# A minibinder on the surface of a PIN domain

The binder covers a mixed stretch of helices, loops and a little strand on a PIN domain-containing protein from Betaproteobacteria. This surface offers arginines, clustered aspartates and several aromatic side chains. The binder has 77 residues, with a tyrosine-rich opening loop followed by three helices.

Target sequence: MRTPATALPTVILDTNAVLDWLVFRNPEFKPIAAAIVGGDLRWIATPWMREELDQVLTRGHLDAWLHDRADIDAHWSQHCTMQQAPAPAGPPGRLRCSDPDDQPFIDLARAAGARWLISRDRAVLKLARRLREHGVAVIPPGAWRPLVEAG

Starting binder: DYYYYDDDYEDYYYFYYYYEDFIDSLSDDEVDDFLDYLKALAKKIKELEKKGKDPKKLQTLVSILASKAVKRLRRRQ

This is the structural model for those sequences.
Amino acid sequence: MRTPATALPTVILDTNAVLDWLVFRNPEFKPIAAAIVGGDLRWIATPWMREELDQVLTRGHLDAWLHDRADIDAHWSQHCTMQQAPAPAGPPGRLRCSDPDDQPFIDLARAAGARWLISRDRAVLKLARRLREHGVAVIPPGAWRPLVEAG
Amino acid sequence: DYYYYDDDYEDYYYFYYYYEDFIDSLSDDEVDDFLDYLKALAKKIKELEKKGKDPKKLQTLVSILASKAVKRLRRRQ
């Protein structure tokens, strides 16, 4: 029995995590992908995050892996819940990321109460303890485990 | 020095840390050359799959390295 949709845990994927899933087809991403596609995780993103993915895909560096752009678009439209970027709650303080390009993922995770932020980036992983104080687990794709609840 | 979610994954996070250092040590021209090398490995992975092999470890490594190389190229002036 699945928990009602309003209690569904939320996940945020950084740009490289999306590439791992939909471009590189990294096998380590399979458990997270199955959970998103199966409706056990709510994947959220902002328009800025989609735009960043589009810019990366357009540059041509990924031509060896990028076989079907329409498939990527379909996965996003079918499985991602798009939201507006959160209004600033104030300075990031202890949640400031040394890589400013990663800050929007951290800000959304904090504002939306995401359960997971999936990232391999060192700058994001260094904030893992601080984000956990806000209820957000920062982990790389290979470390994610399905929820074991109500058991 | 780093601390993050500890569920016996410290060596795992350390592994990712080393690959980022490797990419960061490359010059801009070397990153371009390395990405070309990774494209050749991606082709080899497809060849191995056609032969019924299962090169999951190589595919994972190439994915990690390509992802970090692409991020490095995004920061280049």

All structures and binding effects here come from evaluating computer models, not from measurements. Each trial is compared with the working design, the best one so far.

## Trial 1: K71R

Computed for K71R: weaker binding. Binder Lys71, on helix 3, forms salt bridges with target Asp99, Asp102 and Asp121. Arginine keeps all three, so these contacts do not explain the loss, although binder Lys39 does give up its bridge to target Asp63. Lysine stays.

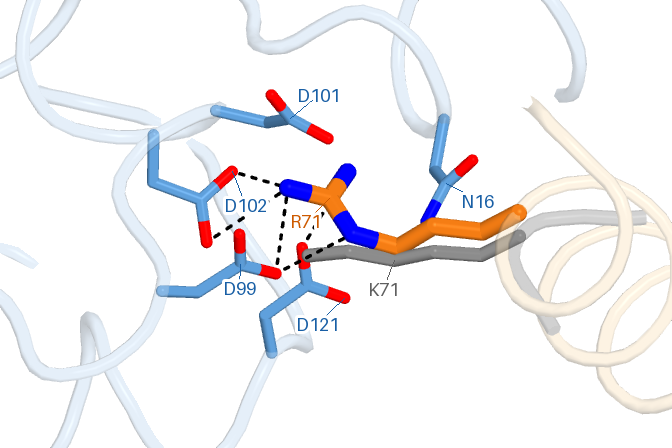
K71R near target Asp99, Asp102 and Asp121, with the old side chain gray, the new one orange and target residues blue. In every panel, a dashed line is a polar contact in that particular model; only those that persist from model to model count as bonds in the text.

## Trial 2: E20D/D21K/A66E

Together, these changes sharply decrease predicted affinity, leaving no reliable pose. Binder Glu20 and Asp21, on helix 1, ordinarily pair with target Arg122, while Ala66, on helix 3, rests against target Phe24 and Trp65. A reversed charge beside arginine or an acid among aromatic rings could each be costly, but their effects cannot be separated. None is kept.

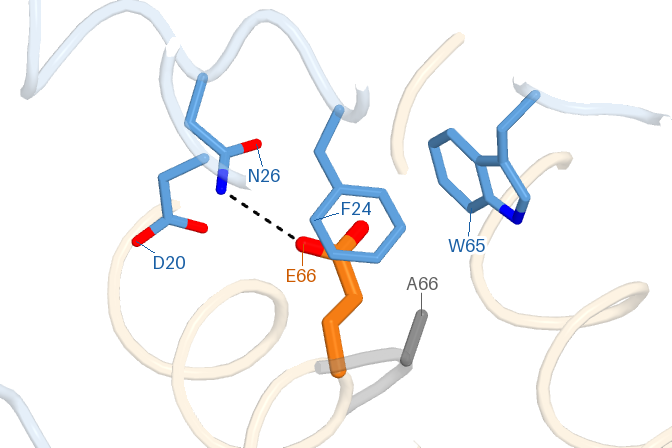
A66E with target Asp20, Phe24, Asn26 and Trp65.

## Trial 3: Y12V/L35H/I64Q

With Y12V/L35H/I64Q, binding should weaken greatly, and again the binder cannot be placed with confidence. Its Tyr12 normally lies over target Pro140, Gly142 and Ala143, Leu35 against His61 and Trp65, and Ile64 against Arg120. Smaller or more polar replacements plausibly erode packing on all three helices. The set is dropped.

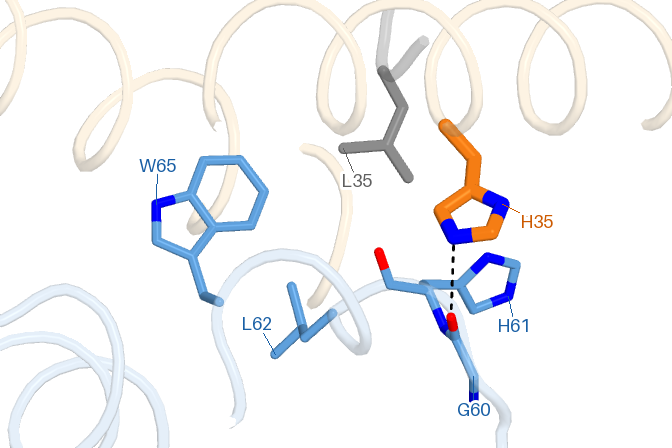
L35H with target Gly60, His61, Leu62 and Trp65.

## Trial 4: L35M

The L35M variant shows a predicted affinity gain. Leucine, on binder helix 2, touches target His61 and Trp65, whereas methionine touches only Trp65. Its flexible chain may fit the indole better, but the contacts alone do not account for the gain. Met35 enters the working design.

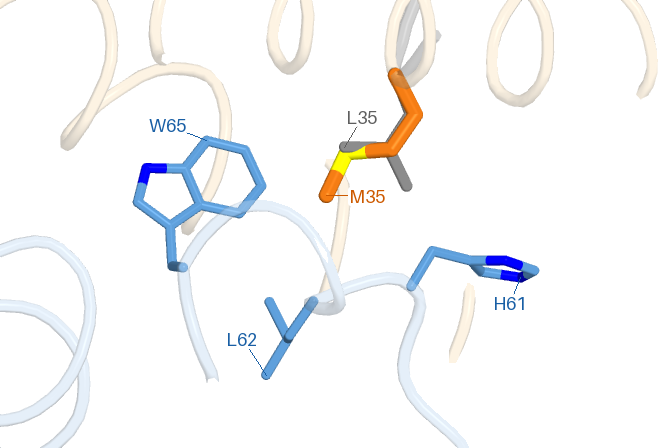
L35M with target His61, Leu62 and Trp65.

## Trial 5: Y4F

Computed binding is essentially unaltered by Y4F. In the binder's opening loop, tyrosine only grazes target Arg129, while phenylalanine settles against target Ala137. The hydroxyl seems dispensable, but tyrosine stays for now.

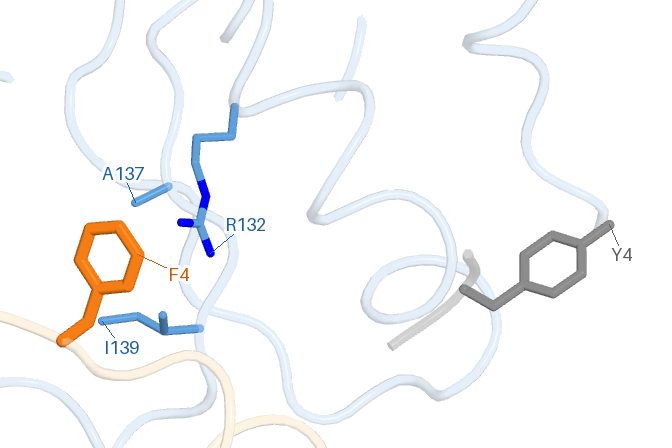
Y4F with target Arg132, Ala137 and Ile139, the old binder overlaid on the new pose.

## Trial 6: Y5D

The Y5D change leaves predicted affinity about the same. Neither side chain holds a consistent target contact from this binder loop position, which probably explains the indifference. Tyr5 remains.

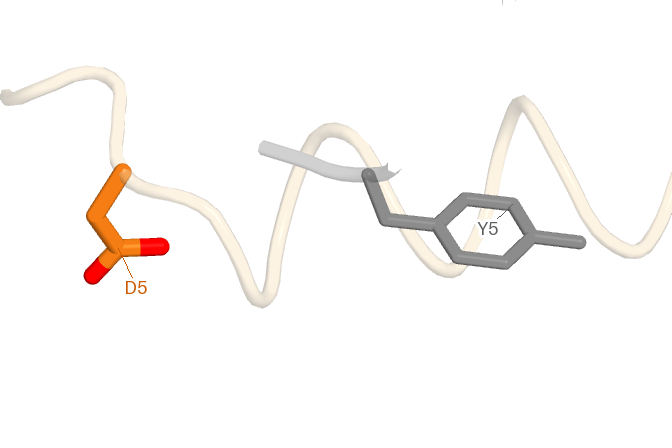
Y5D, the old binder overlaid on the new pose, with no target residue close enough to draw.

## Trial 7: Y17F

When Y17F is applied, binding should strengthen. Binder residue 17, on helix 1, keeps its backbone hydrogen bond and packing with target Arg122, and now also packs against target Leu125. Removing the hydroxyl plausibly suits that nonpolar neighbour, though other contacts shift too. Phe17 is carried forward.

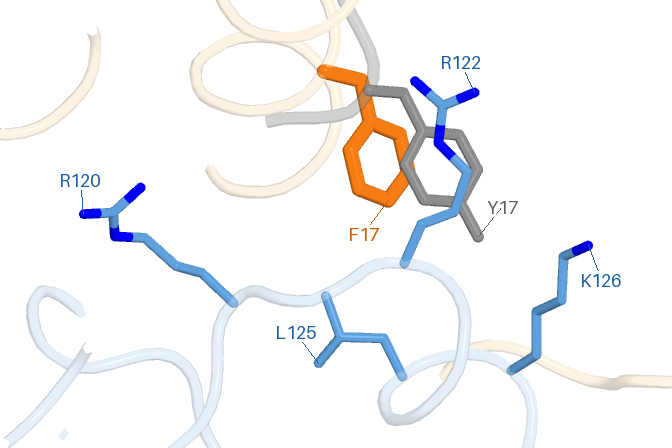
Y17F with target Arg120, Arg122, Leu125 and Lys126.

## Trial 8: Y4F/T60I/V70L

This variant brings a predicted gain in affinity. Binder residue 4 now makes backbone hydrogen bonds with target Lys126 and Arg129, whether it is tyrosine or phenylalanine. On helix 3, Ile60 gives up threonine's hydrogen bond to target Asn26 but adds Pro27 to its packing on Glu28. Leu70 reaches target His61 as well as Leu62. Broader nonpolar contact is a reasonable explanation, though no single change can take the credit. All three join the working design.

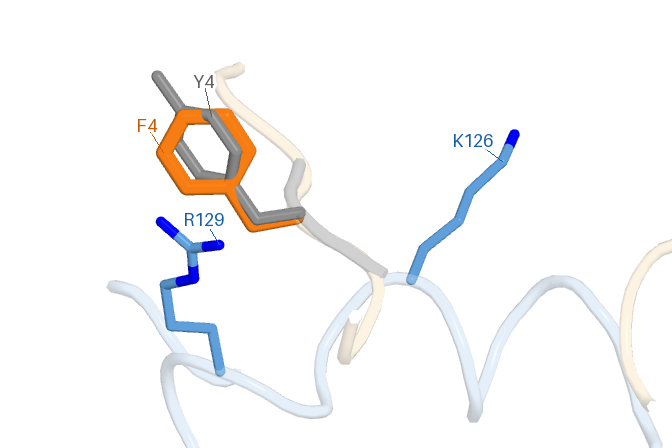
Y4F with target Lys126 and Arg129.

## Trial 9: Y9D

For Y9D, the calculation gives weaker binding. Binder Tyr9, just before helix 1, covers target Ile139, Pro140 and Ala143. Aspartate makes no lasting contact, and earlier loop residues lose some hold on target Lys126 and Arg129. This nonpolar patch appears to prefer a ring to a short acid, so Tyr9 stays.

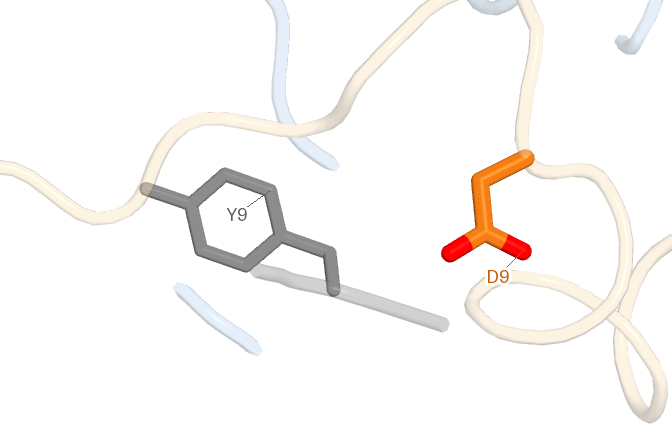
Y9D, the old binder overlaid on the new pose, with no target residue within drawing range.

## Trial 10: Y16A/A42R/L73P

These changes greatly decrease predicted affinity, and the pose shifts. Binder Tyr16 packs against target Glu28, Arg120 and Pro140 and hydrogen bonds to Glu28 and the Gly142 backbone; alanine retains none of this. Binder Arg42 still touches target Trp65, as alanine did. Pro73 loses leucine's contact with target His61 and may distort helix 3. The blame cannot be apportioned, and all are discarded.

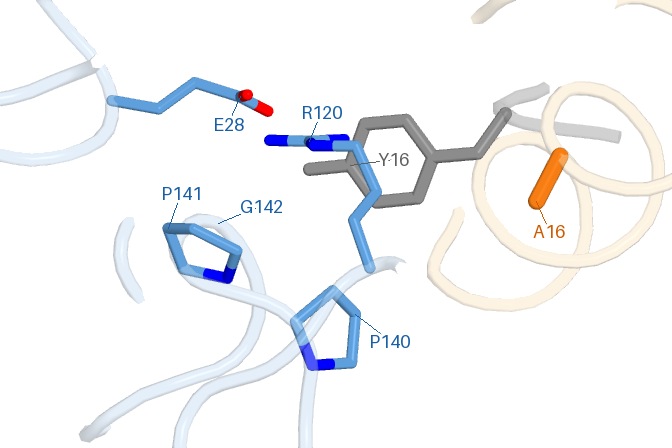
Y16A with target Glu28, Arg120, Pro140, Pro141 and Gly142.

## Trial 11: E20I

With E20I, binding should weaken. Binder Glu20 forms a salt bridge with target Arg122 while sitting close to the like charge of target Asp121. Isoleucine removes both interactions and only brushes Arg122. The attraction apparently outweighs the repulsion, and Glu20 is retained.

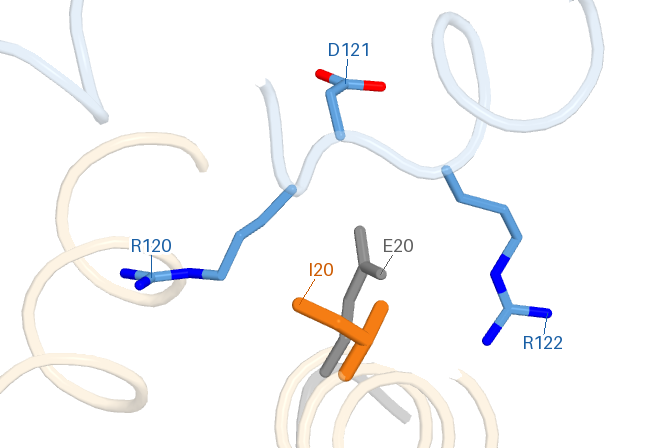
E20I with target Arg120, Asp121 and Arg122.

## Trial 12: M35F

The M35F variant is predicted to bind about equally well. Phenylalanine keeps target Trp65 and regains His61, while binder Glu20 loses its salt bridge to target Arg122. As with leucine, touching His61 from here brings no evident net advantage. Met35 stays.

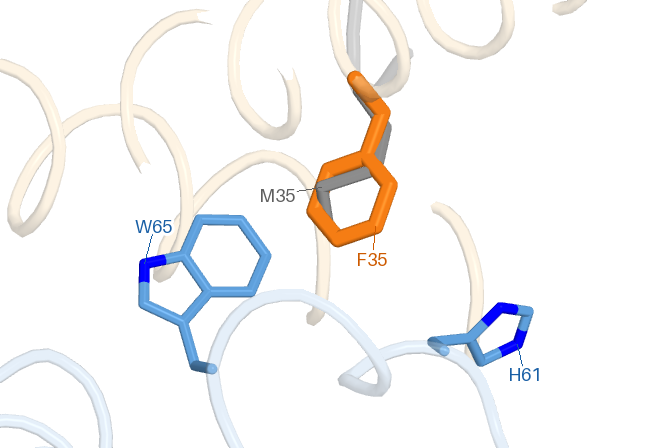
M35F with target His61 and Trp65.

## Trial 13: R75K

Computed for R75K: much the same binding. Near the end of binder helix 3, arginine pairs with target Asp99, and lysine with both Asp99 and Asp101. Either positive side chain seems to serve, and Arg75 remains.

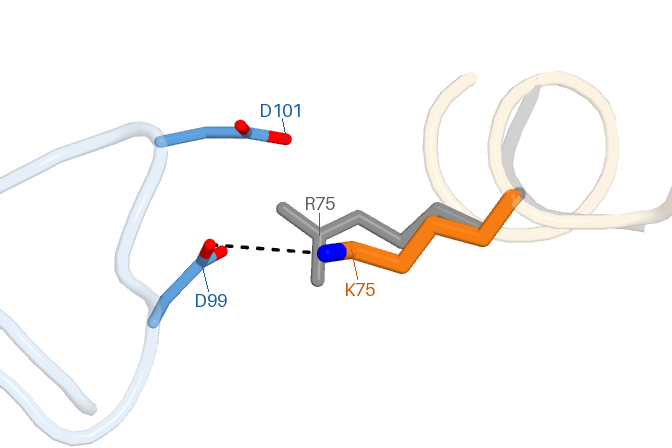
R75K with target Asp99 and Asp101.

## Trial 14: F17Y/L38V/L70F

This combination steeply lowers predicted affinity and yields no trustworthy pose. F17Y undoes a favorable change beside target Leu125, L38V shortens a helix 2 residue that only skims target Trp65, and L70F puts a ring where leucine meets target His61 and Leu62. Crowding is possible but unproven. The working design stands.

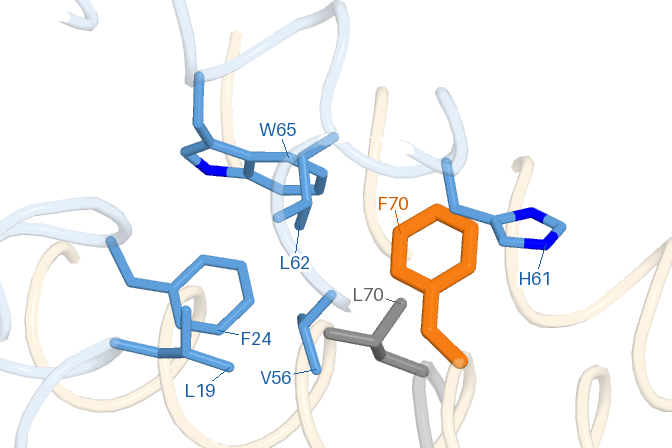
L70F with target Leu19, Phe24, Val56, His61, Leu62 and Trp65, the variant overlaid on the earlier pose.

## Trial 15: D6P

When D6P is applied, binding is expected to weaken. Binder Asp6 forms a salt bridge with target Arg132, which proline hardly touches. Neighbouring Phe4 and Tyr5 lose contacts too, suggesting that proline both removes a useful charge and reshapes the loop. Asp6 is kept.

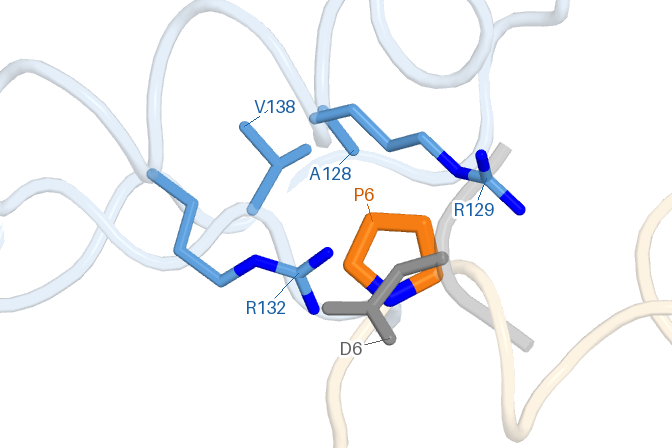
D6P with target Ala128, Arg129, Arg132 and Val138.

## Trial 16: F4Q/D7W/L70V

This variant shows a predicted affinity loss. Binder Gln4 and Trp7 find no stable contacts, forfeiting Phe4's backbone bonds and packing and Asp7's salt bridge to target Arg129. Binder Val70 makes only glancing contacts where leucine packed against target His61 and Leu62. Both the loop and helix 3 may contribute, and the set is left out.

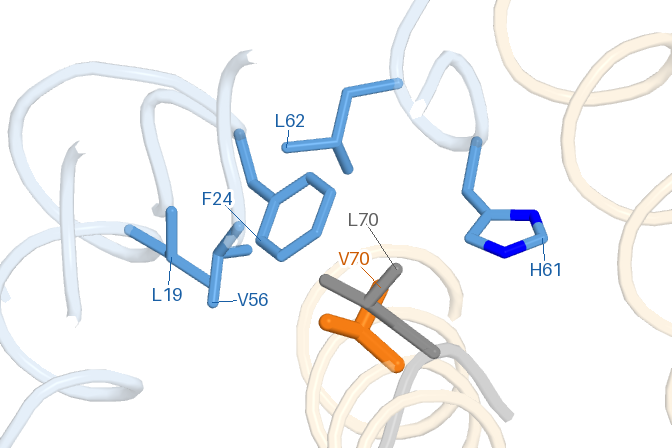
L70V with target Leu19, Phe24, Val56, His61 and Leu62.

## The resulting design

The best design is the one from trial 8, carrying Y4F/Y17F/L35M/T60I/V70L. Its predicted binding is far better than that of the start, with a confidently modelled interface.

Final binder: DYYFYDDDYEDYYYFYFYYEDFIDSLSDDEVDDFMDYLKALAKKIKELEKKGKDPKKLQILVSILASKALKRLRRRQ

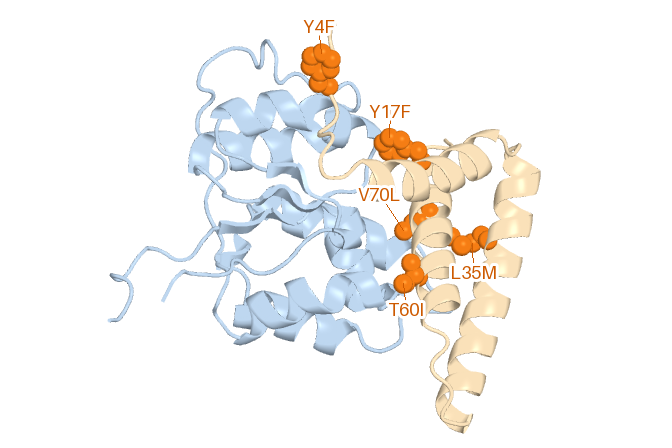
The final complex, with the target pale blue, the binder pale orange and side chains that differ from the start as orange spheres.

## What this target wants

The predictions favor aromatic rings along the target's Leu125 and Ile139 to Ala143 surface. Single changes support binder Tyr9 and Phe17, while the case for Tyr12, Tyr13 and Tyr16 rests mainly on their contacts. Against target Trp65, methionine or phenylalanine suits binder position 35, with small Ala66 nearby. Binder Ile60 and Leu70 extend the nonpolar packing, though their benefit appears only as a set with Phe4.

Charges should complement the target. The models favor binder Asp6 and Glu20 facing target Arg132 and Arg122, supported by Asp7 and Asp21. Opposite the target's aspartates, they prefer lysine at binder position 71 and accept lysine or arginine at 75.

They disfavor an acid at binder position 9, proline at 6 and isoleucine at 20. Stripping the helix 1 rings, putting charge at 66 or placing proline in helix 3 also looks risky, although each is seen only alongside other changes.